# Reading a minibinder interface with MJ0540, substitution by substitution

The target is MJ0540, an uncharacterized protein from Methanocaldococcus jannaschii: MEEIIDVKNPKEVIEYLNNIDVDEYVEIYFGRVHVEGRLMHYNDGLIRLVHEKYGIIEVEIEKILDDLLELVHSNGEKRVVLRFY

The starting design is a 91-residue minibinder: SVERETQSLASIIALSEMSEEGRMALIKEFIERFPDVILPLLEAVVEEEEKFGKEFVNRVLDLFERMLENPENYEPELRREVREAIARYRQ

The two are predicted to dock like this:
């Protein structure tokens, strides 16, 4: 089941990240860049994703906020897309 | 801007716990999708040399030289600019 949430404030994305469980899948789109993986942890503005091909991807969320386009959260039951309008 | 996006990508790759092969794959796949940003990405990778190390940066530059051989993606002017940037780094 897919839910699309239109957001205006980057804080809404940051708050949503705090509610994602470990091992759930996360995709982050900022500018042309797309990173993805299973959530390893999110702490102090640093998100770490485990990707089967690339390994552990670390993103400092604050540094990409100005270019942030979309965050996708999925698990076996749901897919949530947060996008800026 | 393109410069900010390529710097962000280079910084993410430099900070991440990726294998060297994972780093190379991500860089290659990004440029395959967006060939026109090869020069700003090259500059961003070079700027992160302290974190990447000279050997890895040179591997990226070797990859870029191979990719430049595809005329469908790289007009002569861009090809020349990228080769000049590589030469400047290697002086």
């Amino acid at each position: 089941m897919e839910e699309i949430i239109d957001v205006k404030n980057p804080k809404e994305v940051i708050e949503y990240l705090n509610n994602i469980d470990v091992d759930e899948y996360v995709e982050i789109y900022f500018g042309r860049v797309h990173v993805e993986g299973r959530l390893m942890h999110y702490n102090d503005g640093l998100i770490r994703l485990v990707h089967e091909k690339y390994g552990i991807i670390e993103v400092e969320i604050e540094k990409i906020l100005d270019d942030l386009l979309e965050l996708v959260h999925s698990n076996g039951e749901k897919r949530v897309v947060l996008r800026f309008y | 801007s393109v410069e900010r996006e390529t710097q962000s990508l280079a910084s993410i790759i430099a900070l991440s716990e990726m294998s060297e092969e994972g780093r190379m794959a991500l860089i290659k796949e990004f440029i395959e999708r967006f060939p026109d940003v090869i020069l700003p990405l090259l500059e961003a990778v070079v700027e992160e040399e302290e974190k990447f190390g000279k050997e890895f940066v040179n591997r990226v530059l070797d990859l870029f030289e191979r990719m430049l051989e595809n005329p469908e993606n790289y007009e002569p002017e861009l090809r020349r600019e990228v080769r000049e940037a590589i030469a400047r780094y290697r002086q």

The site includes two stretches of the target, F30 to V35 and K53 to V59, both largely strand, and helical residues from K63 to D67. It mixes hydrophobic and charged side chains, and faces mainly the binder's first two helices and their adjoining loops.

All structures and outcomes here come from computation rather than experiment. Each mutant is compared with the parent, the best design so far. Residues belong to the binder unless marked as the target's.

## 1. E17P

Loop residue E17 rests on target I56, shares a backbone hydrogen bond with it, and lies near the like-charged target E58. The mutant ranks far better and becomes the parent. Proline gives up the hydrogen bond but packs against both residues. Relief of charge repulsion and a stiffer loop are plausible reasons.

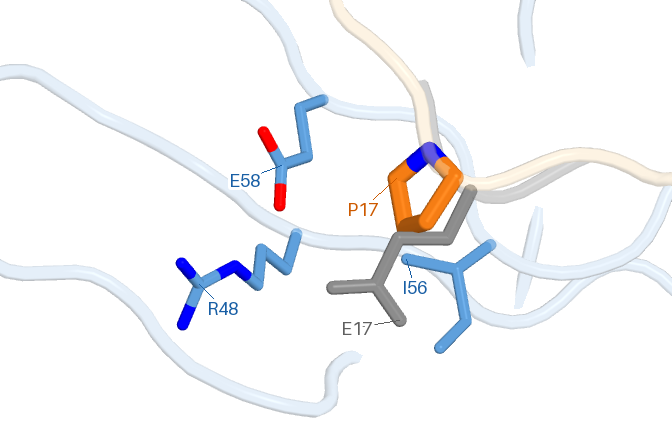
E17P beside target R48, I56 and E58, with the old side chain gray, the new one orange and target residues blue. Here and below, any dashes link polar atoms that lie close in one sampled model; a bond that most other predictions lack is treated as absent in the text.

## 2. L15H+L26V

L15 in helix 1 contacts target E58, and L26 in helix 2 contacts target Y54. The pair is predicted to be neutral, so the parent stays. H15 only grazes target E58, while V26 still reaches the tyrosine, suggesting that neither leucine is essential.

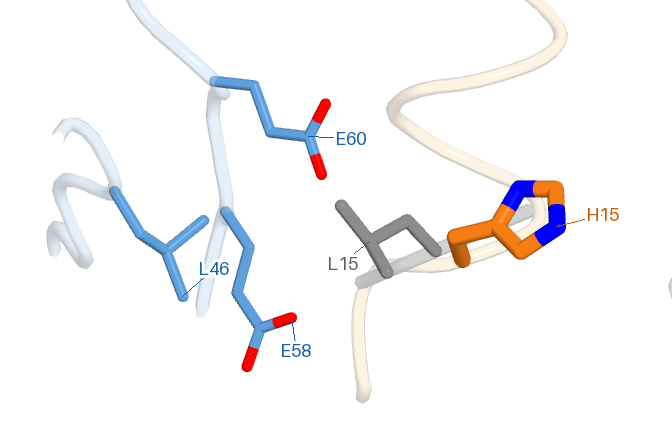
L15H near target L46, E58 and E60.

## 3. F34D

F34, in the loop after helix 2, lies against target R32. This mutant comes out far behind in the prediction. D34 keeps that contact and adds a salt bridge, while V2 replaces V37 against the arginine. The contacts do not explain the drop.

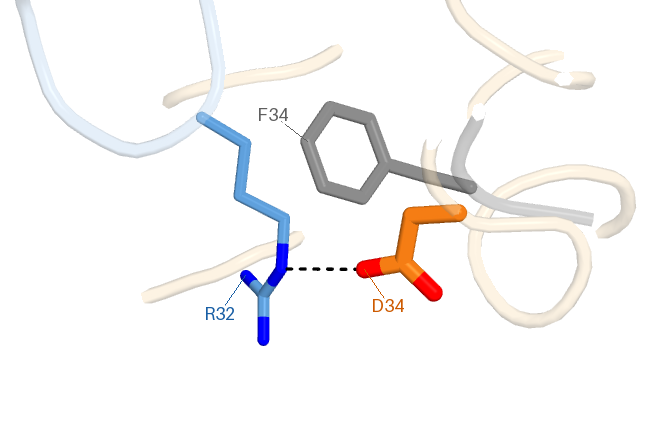
F34D beside target R32.

## 4. M18L+F30I

Loop residue M18 touches target I57, and F30 in helix 2 covers target R32 and V33. The mutant ranks far worse and cannot be placed reliably on the target. Both replacements are hydrophobic, so shape may matter, but neither can be blamed individually.

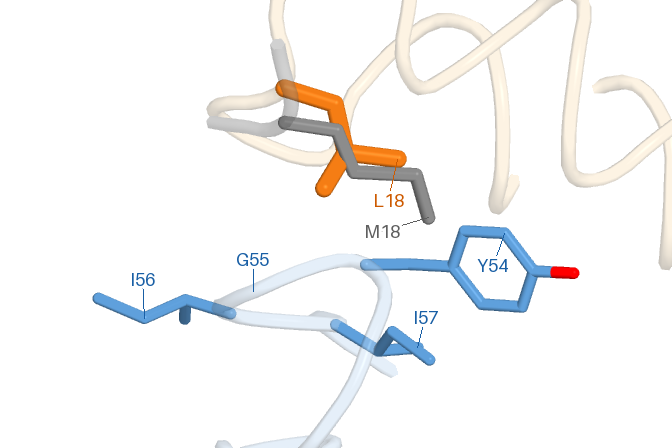
M18L with target Y54, G55, I56 and I57.

## 5. S8L+F30H

S8 in helix 1 only brushes target F30, K63 and I64, while the binder's F30 sits on target R32 and V33. The modelled interaction gets stronger, and both substitutions enter the parent. L8 packs against target F30 and K63, H30 keeps the old ring's partners, and R4 gains a hydrogen bond to the target K63 backbone. Leucine may bury more nonpolar surface, though either substitution could supply the gain.

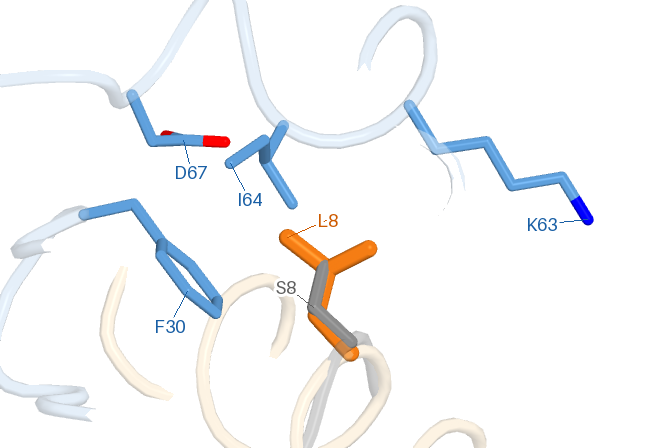
S8L among target F30, K63, I64 and D67.

## 6. L26F+V37L

L26 leans on target Y54, and V37 in helix 3 now hardly reaches target R32. The ranking is essentially unchanged, and neither substitution is kept. F26 extends to target V35 and L37 meets target R32, but the extra packing brings no evident benefit.

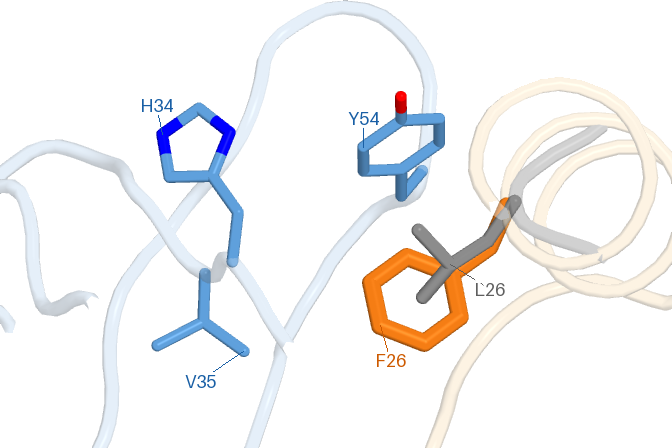
L26F beside target H34, V35 and Y54.

## 7. L26F

Here the leucine against target Y54 is replaced alone. The substitution is predicted to be neutral and is set aside. The ring again spans target V35 and Y54, so position 26 seems to tolerate hydrophobic side chains of several sizes.

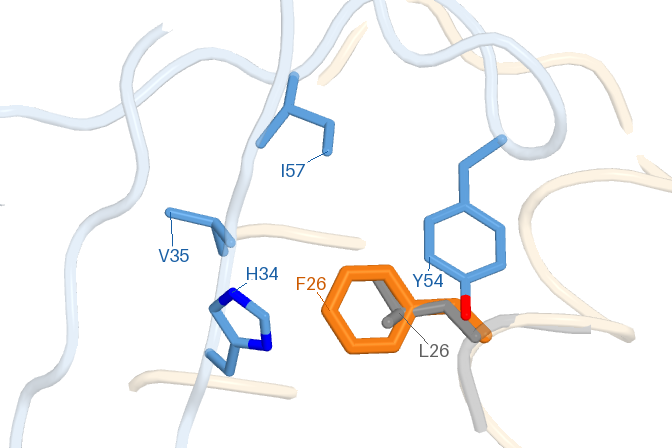
L26F with target H34, V35, Y54 and I57.

## 8. E5Q+H30F

E5 in helix 1 touches target G31 and holds target R32 through a salt bridge and a hydrogen bond to its backbone. H30 contacts target R32 and V33. The mutant is a far poorer predicted binder. Q5 retains the hydrogen bond but loses the salt bridge, while F30 keeps histidine's partners. The cost could lie in the lost charge pair, the lost histidine, or both.

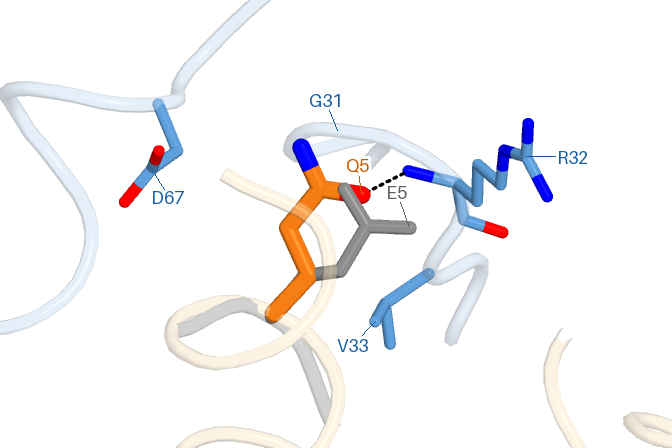
E5Q near target G31, R32, V33 and D67.

## 9. R4Y+A25L

R4 in helix 1 forms a salt bridge with target D67 and hydrogen-bonds to the target K63 backbone. A25 in helix 2 touches target Y54. This pair ranks worse. Y4 keeps only the hydrogen bond, and L25 contacts target K53 and Y54. Losing the salt bridge is a likely cause, although bulk at position 25 may contribute.

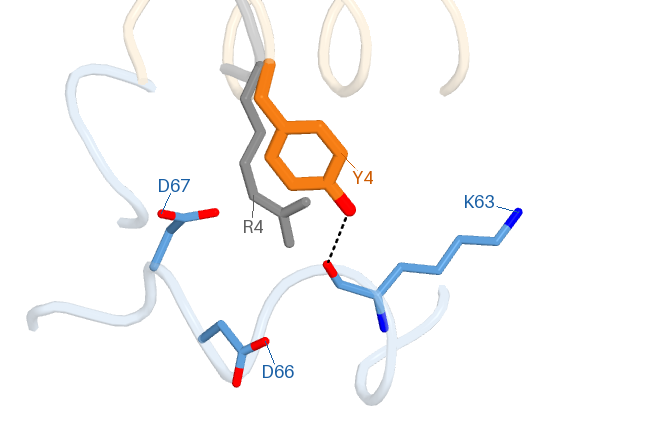
R4Y beside target K63, D66 and D67.

## 10. P17S+M18A

P17 lies against target I56 and E58, and M18 now rests on target Y54. Together the substitutions are predicted to be strongly deleterious. Both new residues make backbone hydrogen bonds with target I56, but neighboring S16 loses its hold on target I57 and E58. The smaller, less constrained residues probably let the loop rearrange.

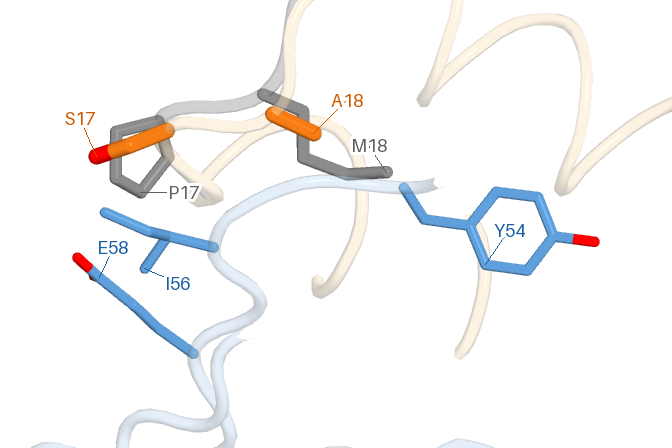
P17S+M18A with target Y54, I56 and E58.

## 11. M18A+L26F

M18 and L26 both pack against target Y54. The modelled interaction gets much weaker. A18 scarcely reaches the target and S16 loses contact with target I57, while F26 meets target V35 and Y54 as before. Because L26F alone is neutral in this parent, M18A is the likely cause, presumably by removing packing that supports the loop.

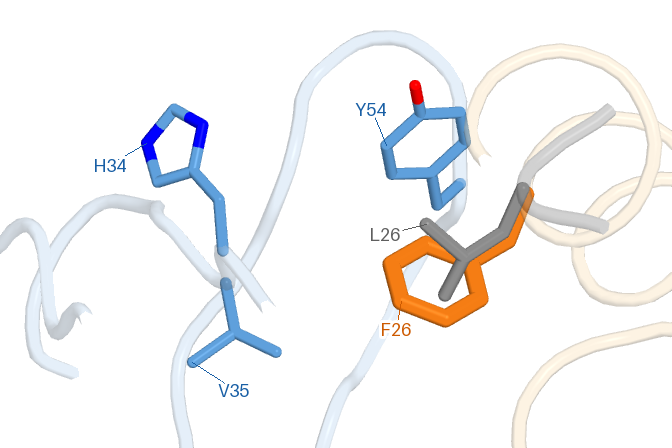
L26F near target H34, V35 and Y54.

## 12. S16I+F34W

Loop residue S16 touches target I57 and hydrogen-bonds to the target E58 backbone, while F34 contacts target R32. The mutant falls far behind in the prediction, with no dependable binding geometry. Isoleucine lacks serine's hydroxyl and both replacements add bulk, but these possible causes cannot be separated.

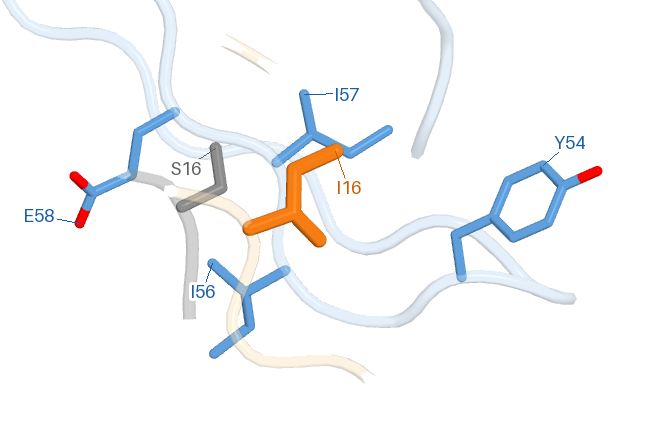
S16I among target Y54, I56, I57 and E58.

## 13. E29D

E29 in helix 2 makes a salt bridge with target K53, and both packs against and hydrogen-bonds to target Y54. The mutant ranks better and becomes the parent. D29 makes the same contacts, so they leave the gain unexplained. Perhaps the shorter side chain gives up less freedom on binding.

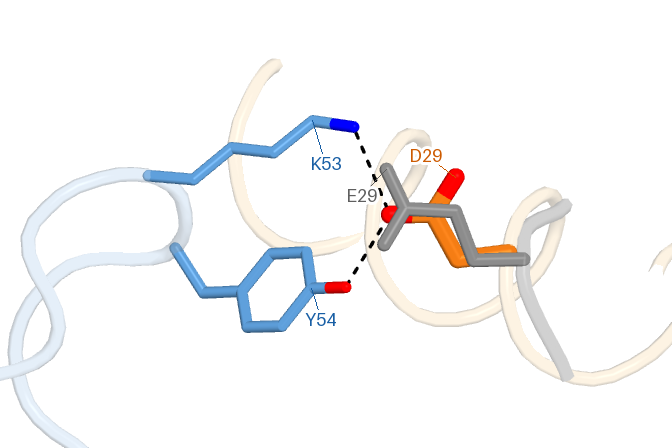
E29D beside target K53 and Y54.

## 14. E5Q+F34D

In this parent, E5 touches target G31 and R32 and hydrogen-bonds to the arginine's backbone, without a salt bridge. F34 lies on the same arginine. The combination is predicted to be beneficial, and both substitutions are carried forward. Q5 keeps the backbone bond and adds a hydrogen bond to target D67, D34 takes over from D36 in a salt bridge with target R32, and H30 bonds to the target H34 backbone.

Both substitutions appeared earlier in mutants that ranked far worse. Target R32 may favor an acid at position 5 or 34, but not both. Those mutants also had F30 and E29, however, so the background may matter too.

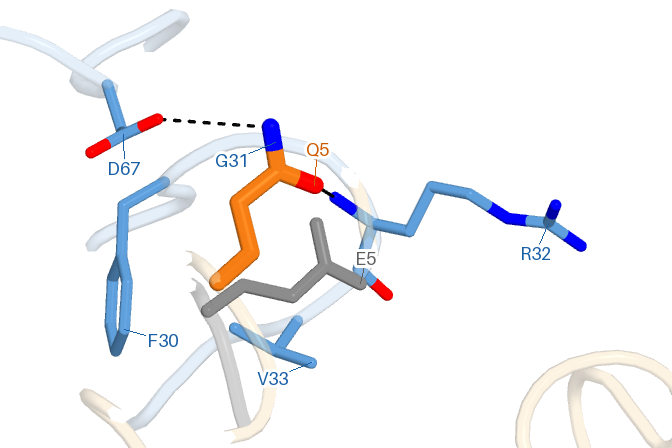
E5Q with target F30, G31, R32, V33 and D67.

## 15. S16A+N73F

S16 still engages target I57 and the target E58 backbone, whereas loop residue N73 has no consistent target contact. The result is a poorer predicted binder. A16 loses the hydrogen bond and most of its packing, and F73 finds no steady partner. Removing serine is the likelier cause, though an indirect effect of F73 remains possible.

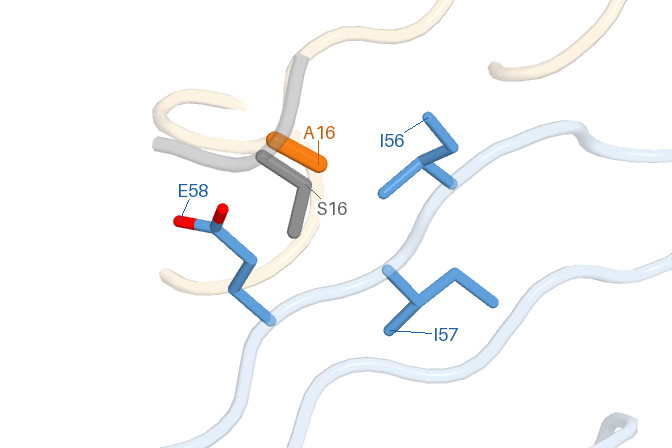
S16A near target I56, I57 and E58.

## 16. Q5F

Q5 touches target G31 and links the target R32 backbone to target D67 through hydrogen bonds. With phenylalanine, the design ranks far worse. The ring settles on target R32 and V33 but makes neither bond, and L9 loses contact with target V33. Nonpolar packing apparently cannot replace the polar contacts here.

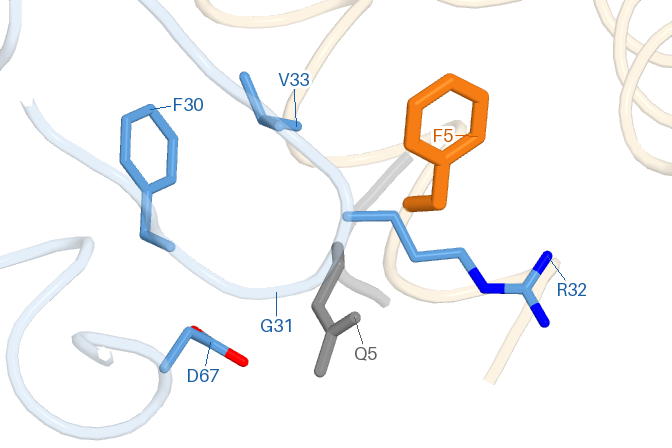
Q5F among target F30, G31, R32, V33 and D67.

## 17. L8E+L26V

L8 contacts target F30 and I64, and L26 contacts target Y54. The mutant comes out level in the prediction, and the parent stands. Both replacements preserve those contacts, although E8 brings its charge near target D67. Glutamate's methylene groups may supply enough packing to stand in for leucine.

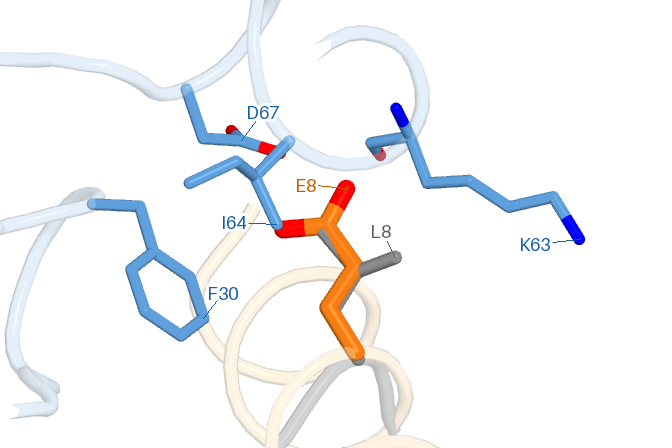
L8E beside target F30, K63, I64 and D67.

## What MJ0540 wants from a binder

The best design is mutant 14, which carries E5Q+S8L+E17P+E29D+F30H+F34D and ranks far better than the start: SVERQTQLLASIIALSPMSEEGRMALIKDHIERDPDVILPLLEAVVEEEEKFGKEFVNRVLDLFERMLENPENYEPELRREVREAIARYRQ

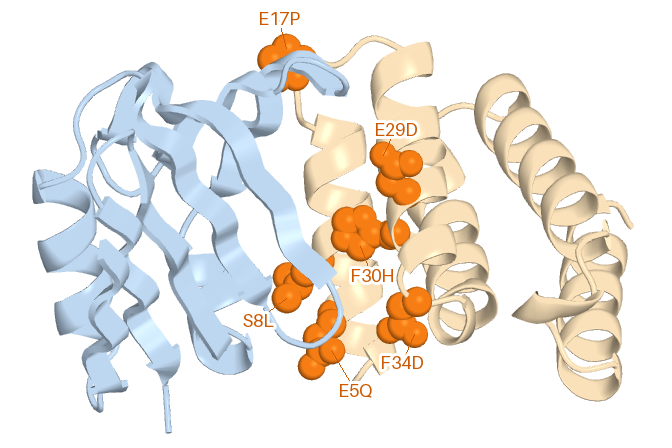
The final complex, with the target pale blue, the binder pale orange and side chains that differ from the start as orange spheres.

Along target Y54 to E58, the predictions favor a loop with a small hydrogen-bonding serine at 16, proline at 17 and a long hydrophobic methionine at 18. In helix 1, L8, L9 and I12 cover the nonpolar patch around target F30, though position 8 need not be leucine. Positions 15 and 26 also appear tolerant.

Around this packing, the predictions favor matched polar groups: arginine at 4 for target D67, a short acid at 29 for target K53 and Y54, and glutamine at 5 together with aspartate at 34 around target R32, with histidine at 30 alongside. They disfavor an aromatic ring at 5, glutamate at 17, trimming the loop's side chains, and introducing D34 without its accompanying changes. Extra bulk at 26 and 37 adds contacts but no predicted affinity.